User: The target is mRNA interferase: MRTNTGEPTGTRMERINRGDVFWMGPDDSRGPTPSYSHPHVVVQDDVFNHSRITTVVVCALTSNLHRANEPGNVLLEVGEGNLPKQSVVVVSQISSVEKARLGERIGTLSDARVEQILAGLRFQQVSFFGR

The starting minibinder is: RRRYRGWTSARVLAAARELADRLHATIRRKETGEGGEDPDDLDAEIERSLDERIDLFEDFVAAGGDPETFDLFFFPAMFERR

The two are predicted to dock like this:
Amino acid sequence: MRTNTGEPTGTRMERINRGDVFWMGPDDSRGPTPSYSHPHVVVQDDVFNHSRITTVVVCALTSNLHRANEPGNVLLEVGEGNLPKQSVVVVSQISSVEKARLGERIGTLSDARVEQILAGLRFQQVSFFGR
Amino acid sequence: RRRYRGWTSARVLAAARELADRLHATIRRKETGEGGEDPDDLDAEIERSLDERIDLFEDFVAAGGDPETFDLFFFPAMFERR
Repeated sequence: MRTNTGEPTGTRMERINRGDVFWMGPDDSRGPTPSYSHPHVVVQDDVFNHSRITTVVVCALTSNLHRANEPGNVLLEVGEGNLPKQSVVVVSQISSVEKARLGERIGTLSDARVEQILAGLRFQQVSFFGR
Repeated sequence: RRRYRGWTSARVLAAARELADRLHATIRRKETGEGGEDPDDLDAEIERSLDERIDLFEDFVAAGGDPETFDLFFFPAMFERR
């Protein structure tokens, strides 16, 4: 918002990989306020991430650890994805967003963790997607 | 610019589902090496399928379809490695 630099390029699109954890800020005019920013993990296959398709599918993370009790959610330990504290991947908070909305990459989850997230997604929402 | 001009959003989605099945099969053959196909040929097929997906999305939205529905409702296998 303060600058007109940071124009997306092919290099920036190639930075997005399955399992990457990004800050994704709210679309607001109050400037850089972390209170609206949530980490999100990319669950979309790299074939799509590395293409000219402008969107990416992500799941939100929360520090509300009680959400780990919801079926399908995944509790991440301290340091996973370079996250400074435990977080929960909330599989019901899946969305398709423009790649340009992704902020800084925090880190990357292991493939095993991404597979757990996808299994949780199938448990919670597979009947909707399968139809 | 509109490859599927005149199609309803439902018809575009049906085509998108068929494309998704073909694309996942092609990716699987590339990853497993099943069939012994040249990886460059499989890459070219994948690129054509991704271009077709872009065209289907554009025409889906032009026909009044909800953009979020296209990615989330009709491409569930996009999230799976298999």

All structures and binding changes here are computed predictions rather than measurements. If the binder took Ile54 to Met and Phe79 to Glu, would they be worth keeping?

Model: No, predicted binding declines sharply. In the starting binder, Ile54 rests against target Ile53, and Phe79 against target Val57. The variant has no reliable pose. Putting a charge beside a hydrophobic surface is a plausible cost, though the two mutations are not separated. The starting binder remains the parent sequence, the one that new mutations are made on and compared with.

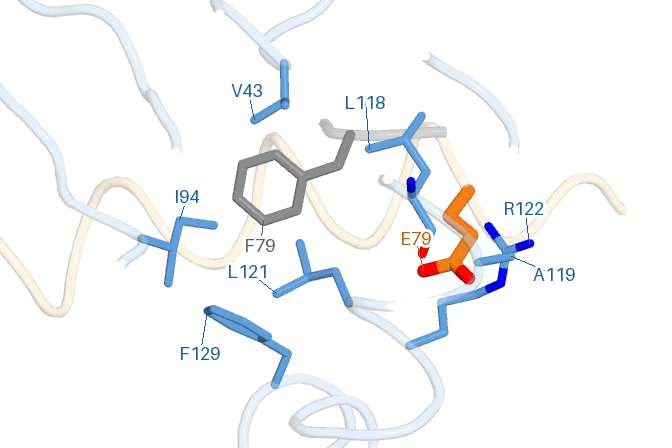
Phe79 to Glu, with the old side chain gray, the new one orange and target residues, including Ile94, Leu118 and Leu121, blue. In every panel, a dashed line is a polar contact in that particular model; the text follows the consensus of the predictions, so the two can differ.

User: What is your verdict on Leu50 to Tyr with Pro76 to Met: a help, a hindrance, or neither?

Model: A predicted hindrance. Binder Leu50 touches target Val47 and Phe48, while Tyr50 touches Phe48 and Ile53 and hydrogen-bonds to Gln44. Binder position 76 trades target Phe129 for Leu121, Arg122 and Gln125. The pose shifts, and although binder Leu13 and Leu72 gain contacts, Arg53 and Ile54 leave target Ile53, and Asp71 loses its hydrogen bond to target Ser96. Those losses may outweigh the gains.

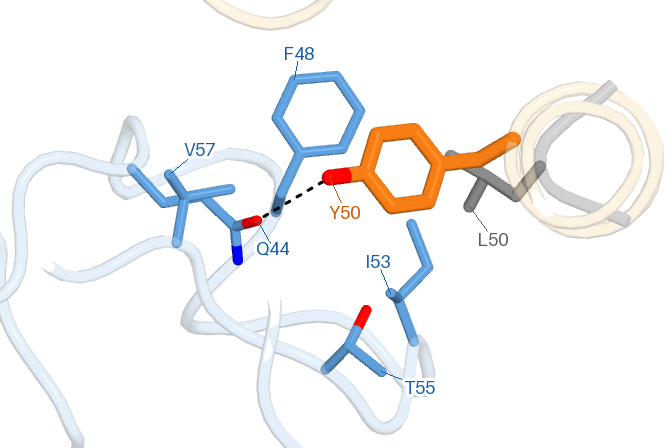
Leu50 to Tyr, with target Gln44, Phe48 and Ile53.

User: Estimate whether Leu23 to Lys, Ile54 to Asn and Arg81 to Lys together improve, impair or maintain binding.

Model: They are predicted to impair it severely. Binder Leu23 and Ile54 cover target Phe48 and Ile53, respectively, and polar replacements probably suit those hydrophobic partners poorly. Lys81 also keeps the positive charge that binder Arg81 holds close to target Arg18. The variant cannot be placed with confidence, so this is inference.

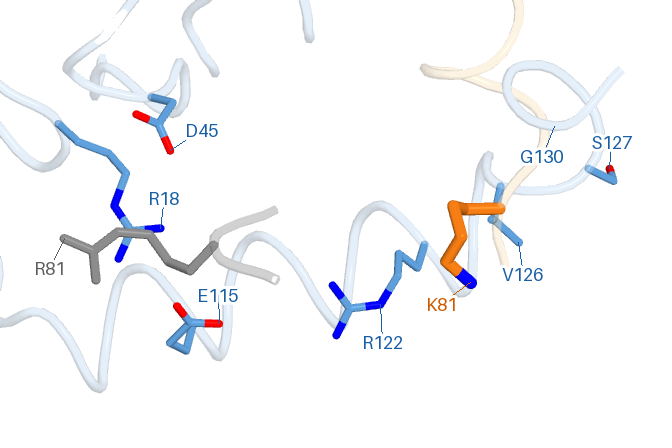
Arg81 to Lys, with target Arg18, Asp45 and Glu115.

User: Do Leu23 to Met, Leu72 to Thr and Met78 to Ile improve complementarity at the interface?

Model: No, modelled binding is far worse. Binder Leu23 and Met78 both lean on target Phe48, and Leu72 meets target Ile94 and Phe129. Threonine offers less hydrophobic surface, and the other mutations reshape the side chains around Phe48. Without a dependable pose, the cause stays open.

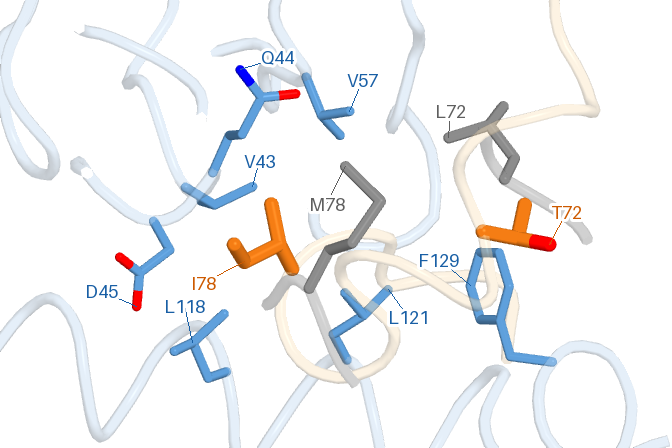
Met78 to Ile and Leu72 to Thr, with target Gln44, Val57 and Phe129.

User: How would binding shift with Asp71 to Phe and Phe73 to Gln?

Model: It is expected to weaken greatly. Phenylalanine cannot make the side-chain hydrogen bond from binder Asp71 to target Ser96, and glutamine removes the ring that binder Phe73 lays against target Phe128. Either loss could matter, and no trustworthy pose emerges.

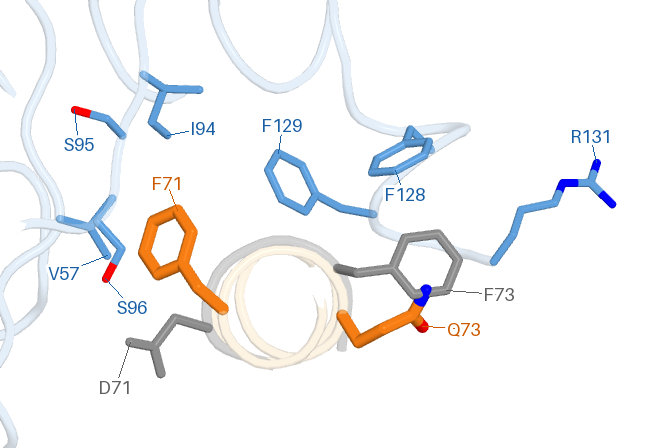
Asp71 to Phe and Phe73 to Gln, with target Ser96, Phe128 and Phe129.

User: Would Ile54 to Ser and Arg81 to Gln be worth adopting?

Model: No, predicted binding declines. Gln81 removes a like charge near target Arg18, but small, polar Ser54 probably cannot cover target Ile53 as isoleucine does. Lost packing may outweigh any relief of repulsion, although the new arrangement is uncertain.

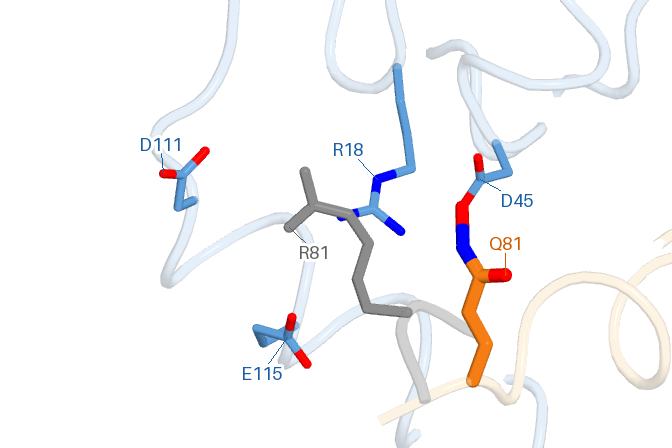
Arg81 to Gln, with target Arg18, Asp111 and Glu115.

User: Are Asp51 to Trp and Arg53 to Ser a help, a hindrance, or neither?

Model: A large hindrance, by prediction. Binder Asp51 forms a salt bridge with target Arg52, and binder Arg53 lies along target Ile53. Tryptophan has no charge and serine little reach, so both holds on this target loop are probably lost. The variant has no clear placement to confirm that.

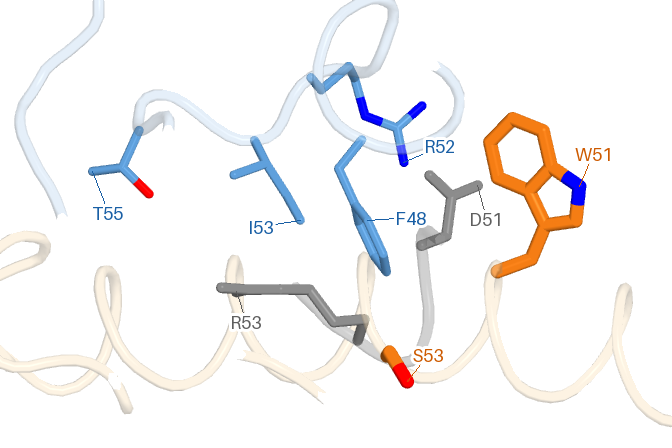
Arg53 to Ser and Asp51 to Trp, with target Arg52 and Ile53.

User: What is your estimate for Arg53 to Trp with Ile54 to Glu?

Model: The pair likely impairs binding in the model. Trp53 preserves the contact with target Ile53, while Glu54 gives up its own for a salt bridge to target Arg52. Elsewhere, binder Asp71 gains packing against target Ser96, binder Glu31 is no longer near the like-charged target Asp45, and binder Leu72 loses target Phe129. The better charge pairing apparently does not repay the lost hydrophobic contacts.

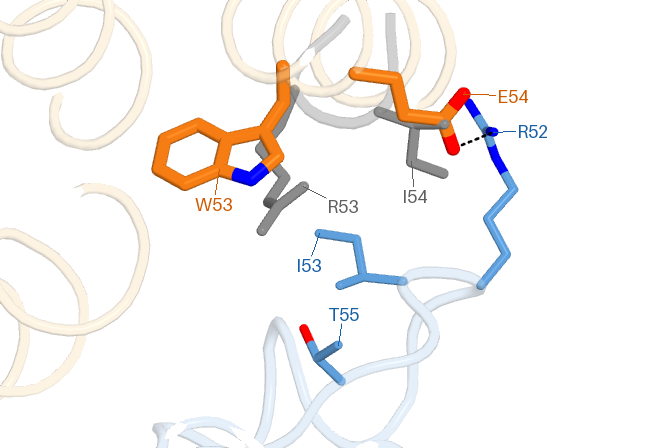
Arg53 to Trp and Ile54 to Glu, with target Arg52, Ile53 and Thr55.

User: Is the interface more complementary with Asp51 to Asn, Asp71 to Asn and Glu80 to Lys?

Model: No, computed binding worsens greatly. Binder Asp51 and Glu80 form salt bridges with target Arg52 and Arg122, and Asp71 hydrogen-bonds to target Ser96. Asparagine can still hydrogen-bond but is neutral, and lysine could repel Arg122. With no firm pose, poorer charge matching is only a likely explanation.

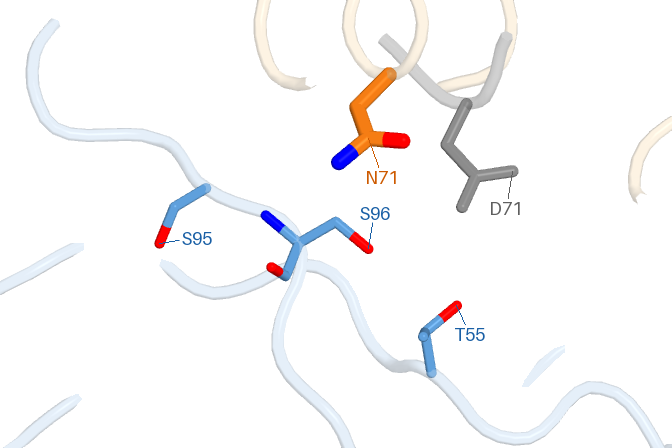
Asp71 to Asn, with target Thr55, Ser95 and Ser96.

User: How would binding move if the binder took on Asp51 to Trp and Asp71 to Gln?

Model: It is predicted to weaken sharply. Trp51 cannot form the salt bridge to target Arg52, and the longer Gln71 may misplace the hydrogen bond to target Ser96. The new contacts are unresolved. Every design so far that replaces Asp51 fares much worse, though always alongside other mutations.

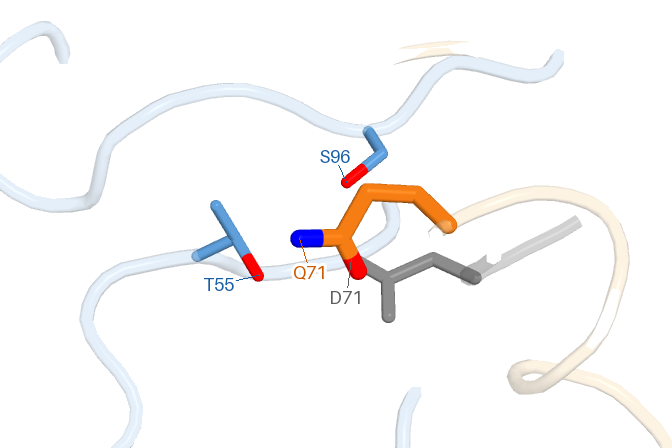
Asp71 to Gln, with target Thr55 and Ser96.

User: Would Leu50 to Trp, Arg53 to Ile and Leu72 to Phe be worth keeping?

Model: No, predicted binding falls steeply. Binder Leu50 fits against target Val47 and Phe48, Arg53 against target Ile53, and Leu72 against target Ile94 and Phe129. The replacements are all hydrophobic, so their size or shape may be at fault, but there is no convincing pose to inspect.

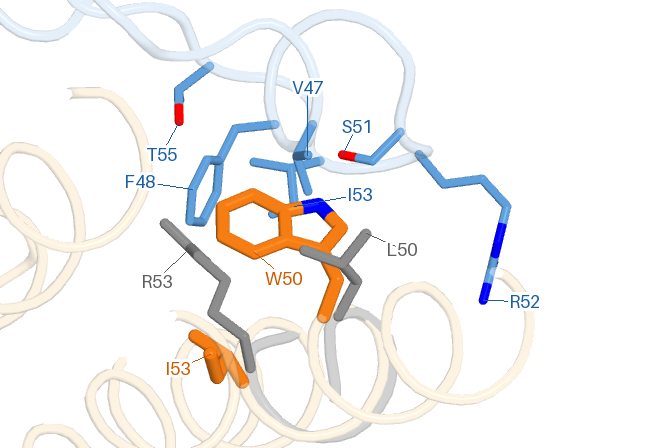
Leu50 to Trp and Arg53 to Ile, with target Val47, Phe48 and Ile53.

User: Could you give your verdict on Ile27 to Leu with Met78 to Val?

Model: A predicted help, and this design becomes the parent sequence. Both positions keep their partners, Leu27 on target Val47 and Val78 on target Phe48. The differences lie elsewhere: binder Glu68 now touches target Ser95 and hydrogen-bonds to the Ser96 backbone, binder Asp71 settles against Ser96, and binder Glu31 is no longer close to target Asp45. Small changes of shape may let the binder seat better, but neither mutation can be credited alone.

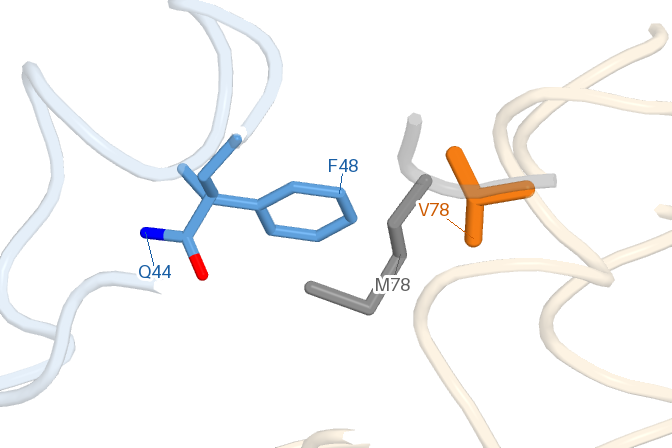
Met78 to Val, with target Gln44 and Phe48.

User: Do you expect Phe75 to Glu and Ala77 to Asn to improve, impair or maintain binding?

Model: They are expected to impair it severely. Binder Phe75 nestles among target Val43, Gln44, Val57, Ile94 and Leu121, whereas Ala77 has no consistent target contact. A carboxylate in that largely hydrophobic pocket is the likelier cause, though the variant yields no reliable structure of the complex.

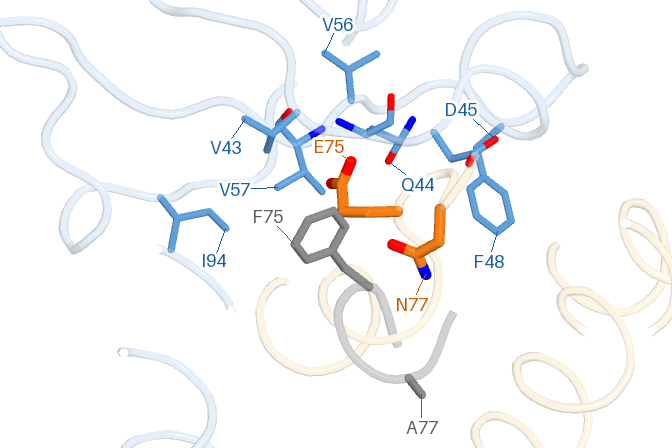
Phe75 to Glu and Ala77 to Asn, with target Val43, Val57 and Ile94.

User: Do Arg53 to Phe, Glu68 to Ser and Phe74 to Trp improve the fit?

Model: No, modelled binding is much worse. Binder Phe74 touches target Phe48, and Trp74 adds target Gln44, Ile53 and Val57, plus a backbone hydrogen bond with Asp45. In the shifted pose, binder Asp55 and Glu58 pair with target Arg52, and binder Phe57 meets target Ile53.

However, Phe53 keeps target Phe48 but loses Ile53, and Ser68 lets go of target Ser95 and Ser96. Binder Asp71 loses its hydrogen bonds to target Thr55 and Ser96, and Leu72 leaves target Ile94. The grip on these target strands seems to matter more than the added contacts.

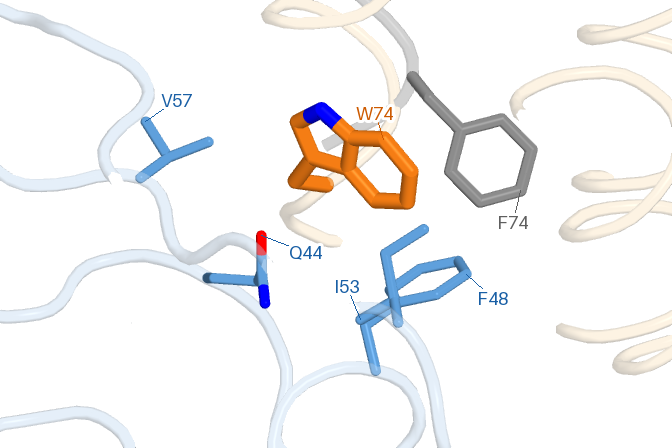
Phe74 to Trp, with target Gln44, Phe48, Ile53 and Val57.

User: How would binding respond to Ile46 to Trp, Leu72 to Glu and Glu80 to Gln?

Model: It is predicted to weaken. In the parent sequence, Ile46 only grazes target Val47, Leu72 sits against target Ile94 and Ser95, and Glu80 forms a salt bridge with target Arg122. The variant adopts a different pose in which none of the three holds a steady contact. Placing a charge beside Ile94 and removing one beside Arg122 could both contribute.

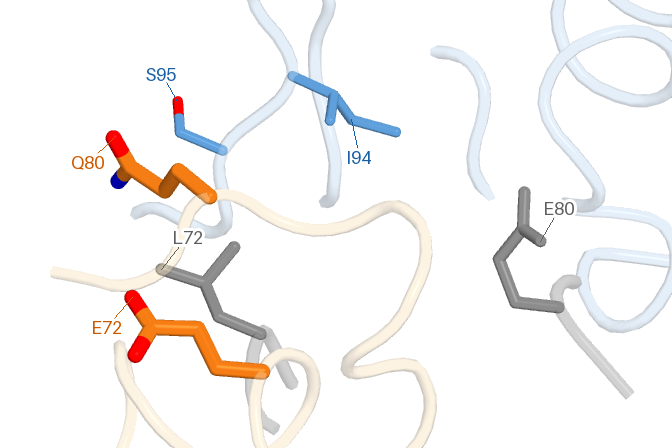
Leu72 to Glu and Glu80 to Gln, with target Ile94 and Ser95.

User: If Pro76 to Phe and Phe79 to Leu were adopted, would they be worth keeping?

Model: Yes, predicted binding improves greatly, and both join the parent sequence. Binder Pro76 touches target Gln125 and Phe129, and Phe76 keeps these while reaching Ile94 and Leu121. Binder Phe79, which before this change lies against the polar target Gln44 and Asp45, gives way to a leucine that meets Leu118, Leu121 and Arg122 on a target helix. Together they appear to cover this hydrophobic surface more fully. Replacing proline may also steady the binder's third helix.

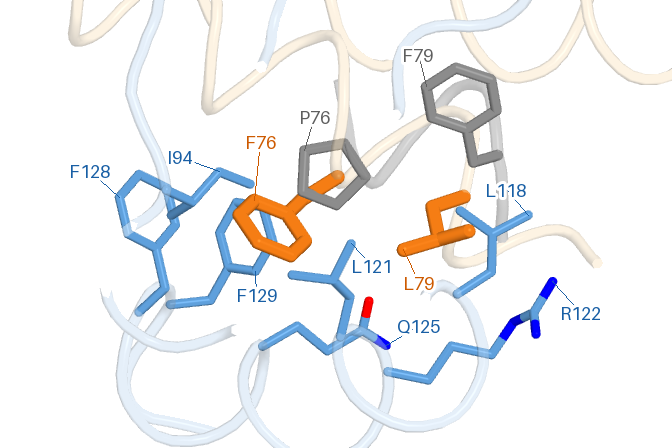
Phe79 to Leu and Pro76 to Phe, with target Ile94, Leu118, Leu121 and Gln125.

User: What about Ser9 to Gln, Phe57 to Arg and Val78 to Met: help, hindrance, or neither?

Model: A help in the prediction, so all three are carried forward. Binder position 9 has no lasting target contact before or after, and Arg57 just brushes target Thr55, where Phe57 had no steady partner. Position 78 returns to methionine and stays on target Phe48. These contacts do not clearly explain the gain.

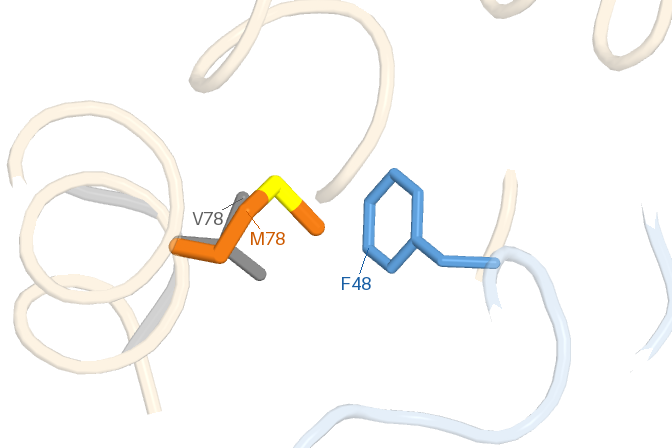
Val78 to Met, with target Phe48.

User: Which design ranks highest overall, and what does this target want from a binder?

Model: The highest-ranked design is: RRRYRGWTQARVLAAARELADRLHATLRRKETGEGGEDPDDLDAEIERSLDERIDLREDFVAAGGDPETFDLFFFFAMLERR

It differs from the start by Ser9 to Gln, Ile27 to Leu, Phe57 to Arg, Pro76 to Phe and Phe79 to Leu. Its predicted binding is far better, and its interface is modelled with confidence.

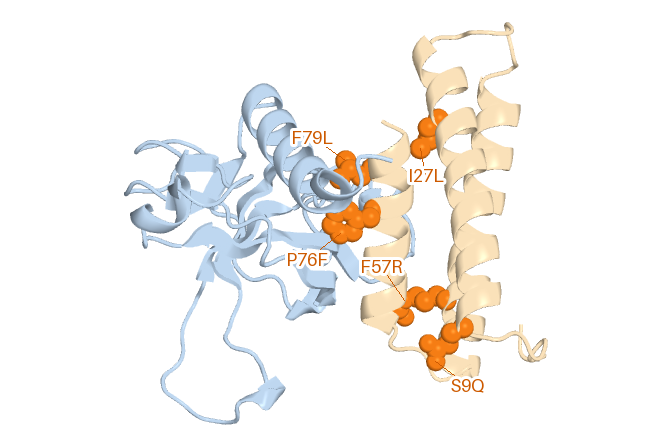
The final complex, with the target pale blue, the binder pale orange and side chains that differ from the start as orange spheres.

Since every design changes several residues, preferences at single positions are inferences. The predictions favor a hydrophobic face on the binder's third helix, where Leu72, Phe75, Phe76 and Leu79 cover the target surface formed by Val43, Val57, Ile94, Leu118 and Leu121. A second cluster, binder Leu23, Leu50, Phe74 and Met78, surrounds target Phe48, with Leu27 on neighboring Val47. Valine also appears acceptable at binder position 78.

Around these patches, the predictions favor a long side chain such as binder Arg53 and a hydrophobic Ile54 against target Ile53. They also favor three acidic binder residues: Asp51 to pair with target Arg52, Glu68 to reach the backbone of target Ser96, and Asp71 to hydrogen-bond with target Thr55 and Ser96.

They disfavor designs that remove those acids, put polar or charged side chains at binder positions 23, 54, 72, 75 or 79, or introduce bulkier aromatics at 50, 72 or 74. Extra contacts appear to help only when the binder keeps its hold on target Ile53 and the strand from Ile94 to Ser96.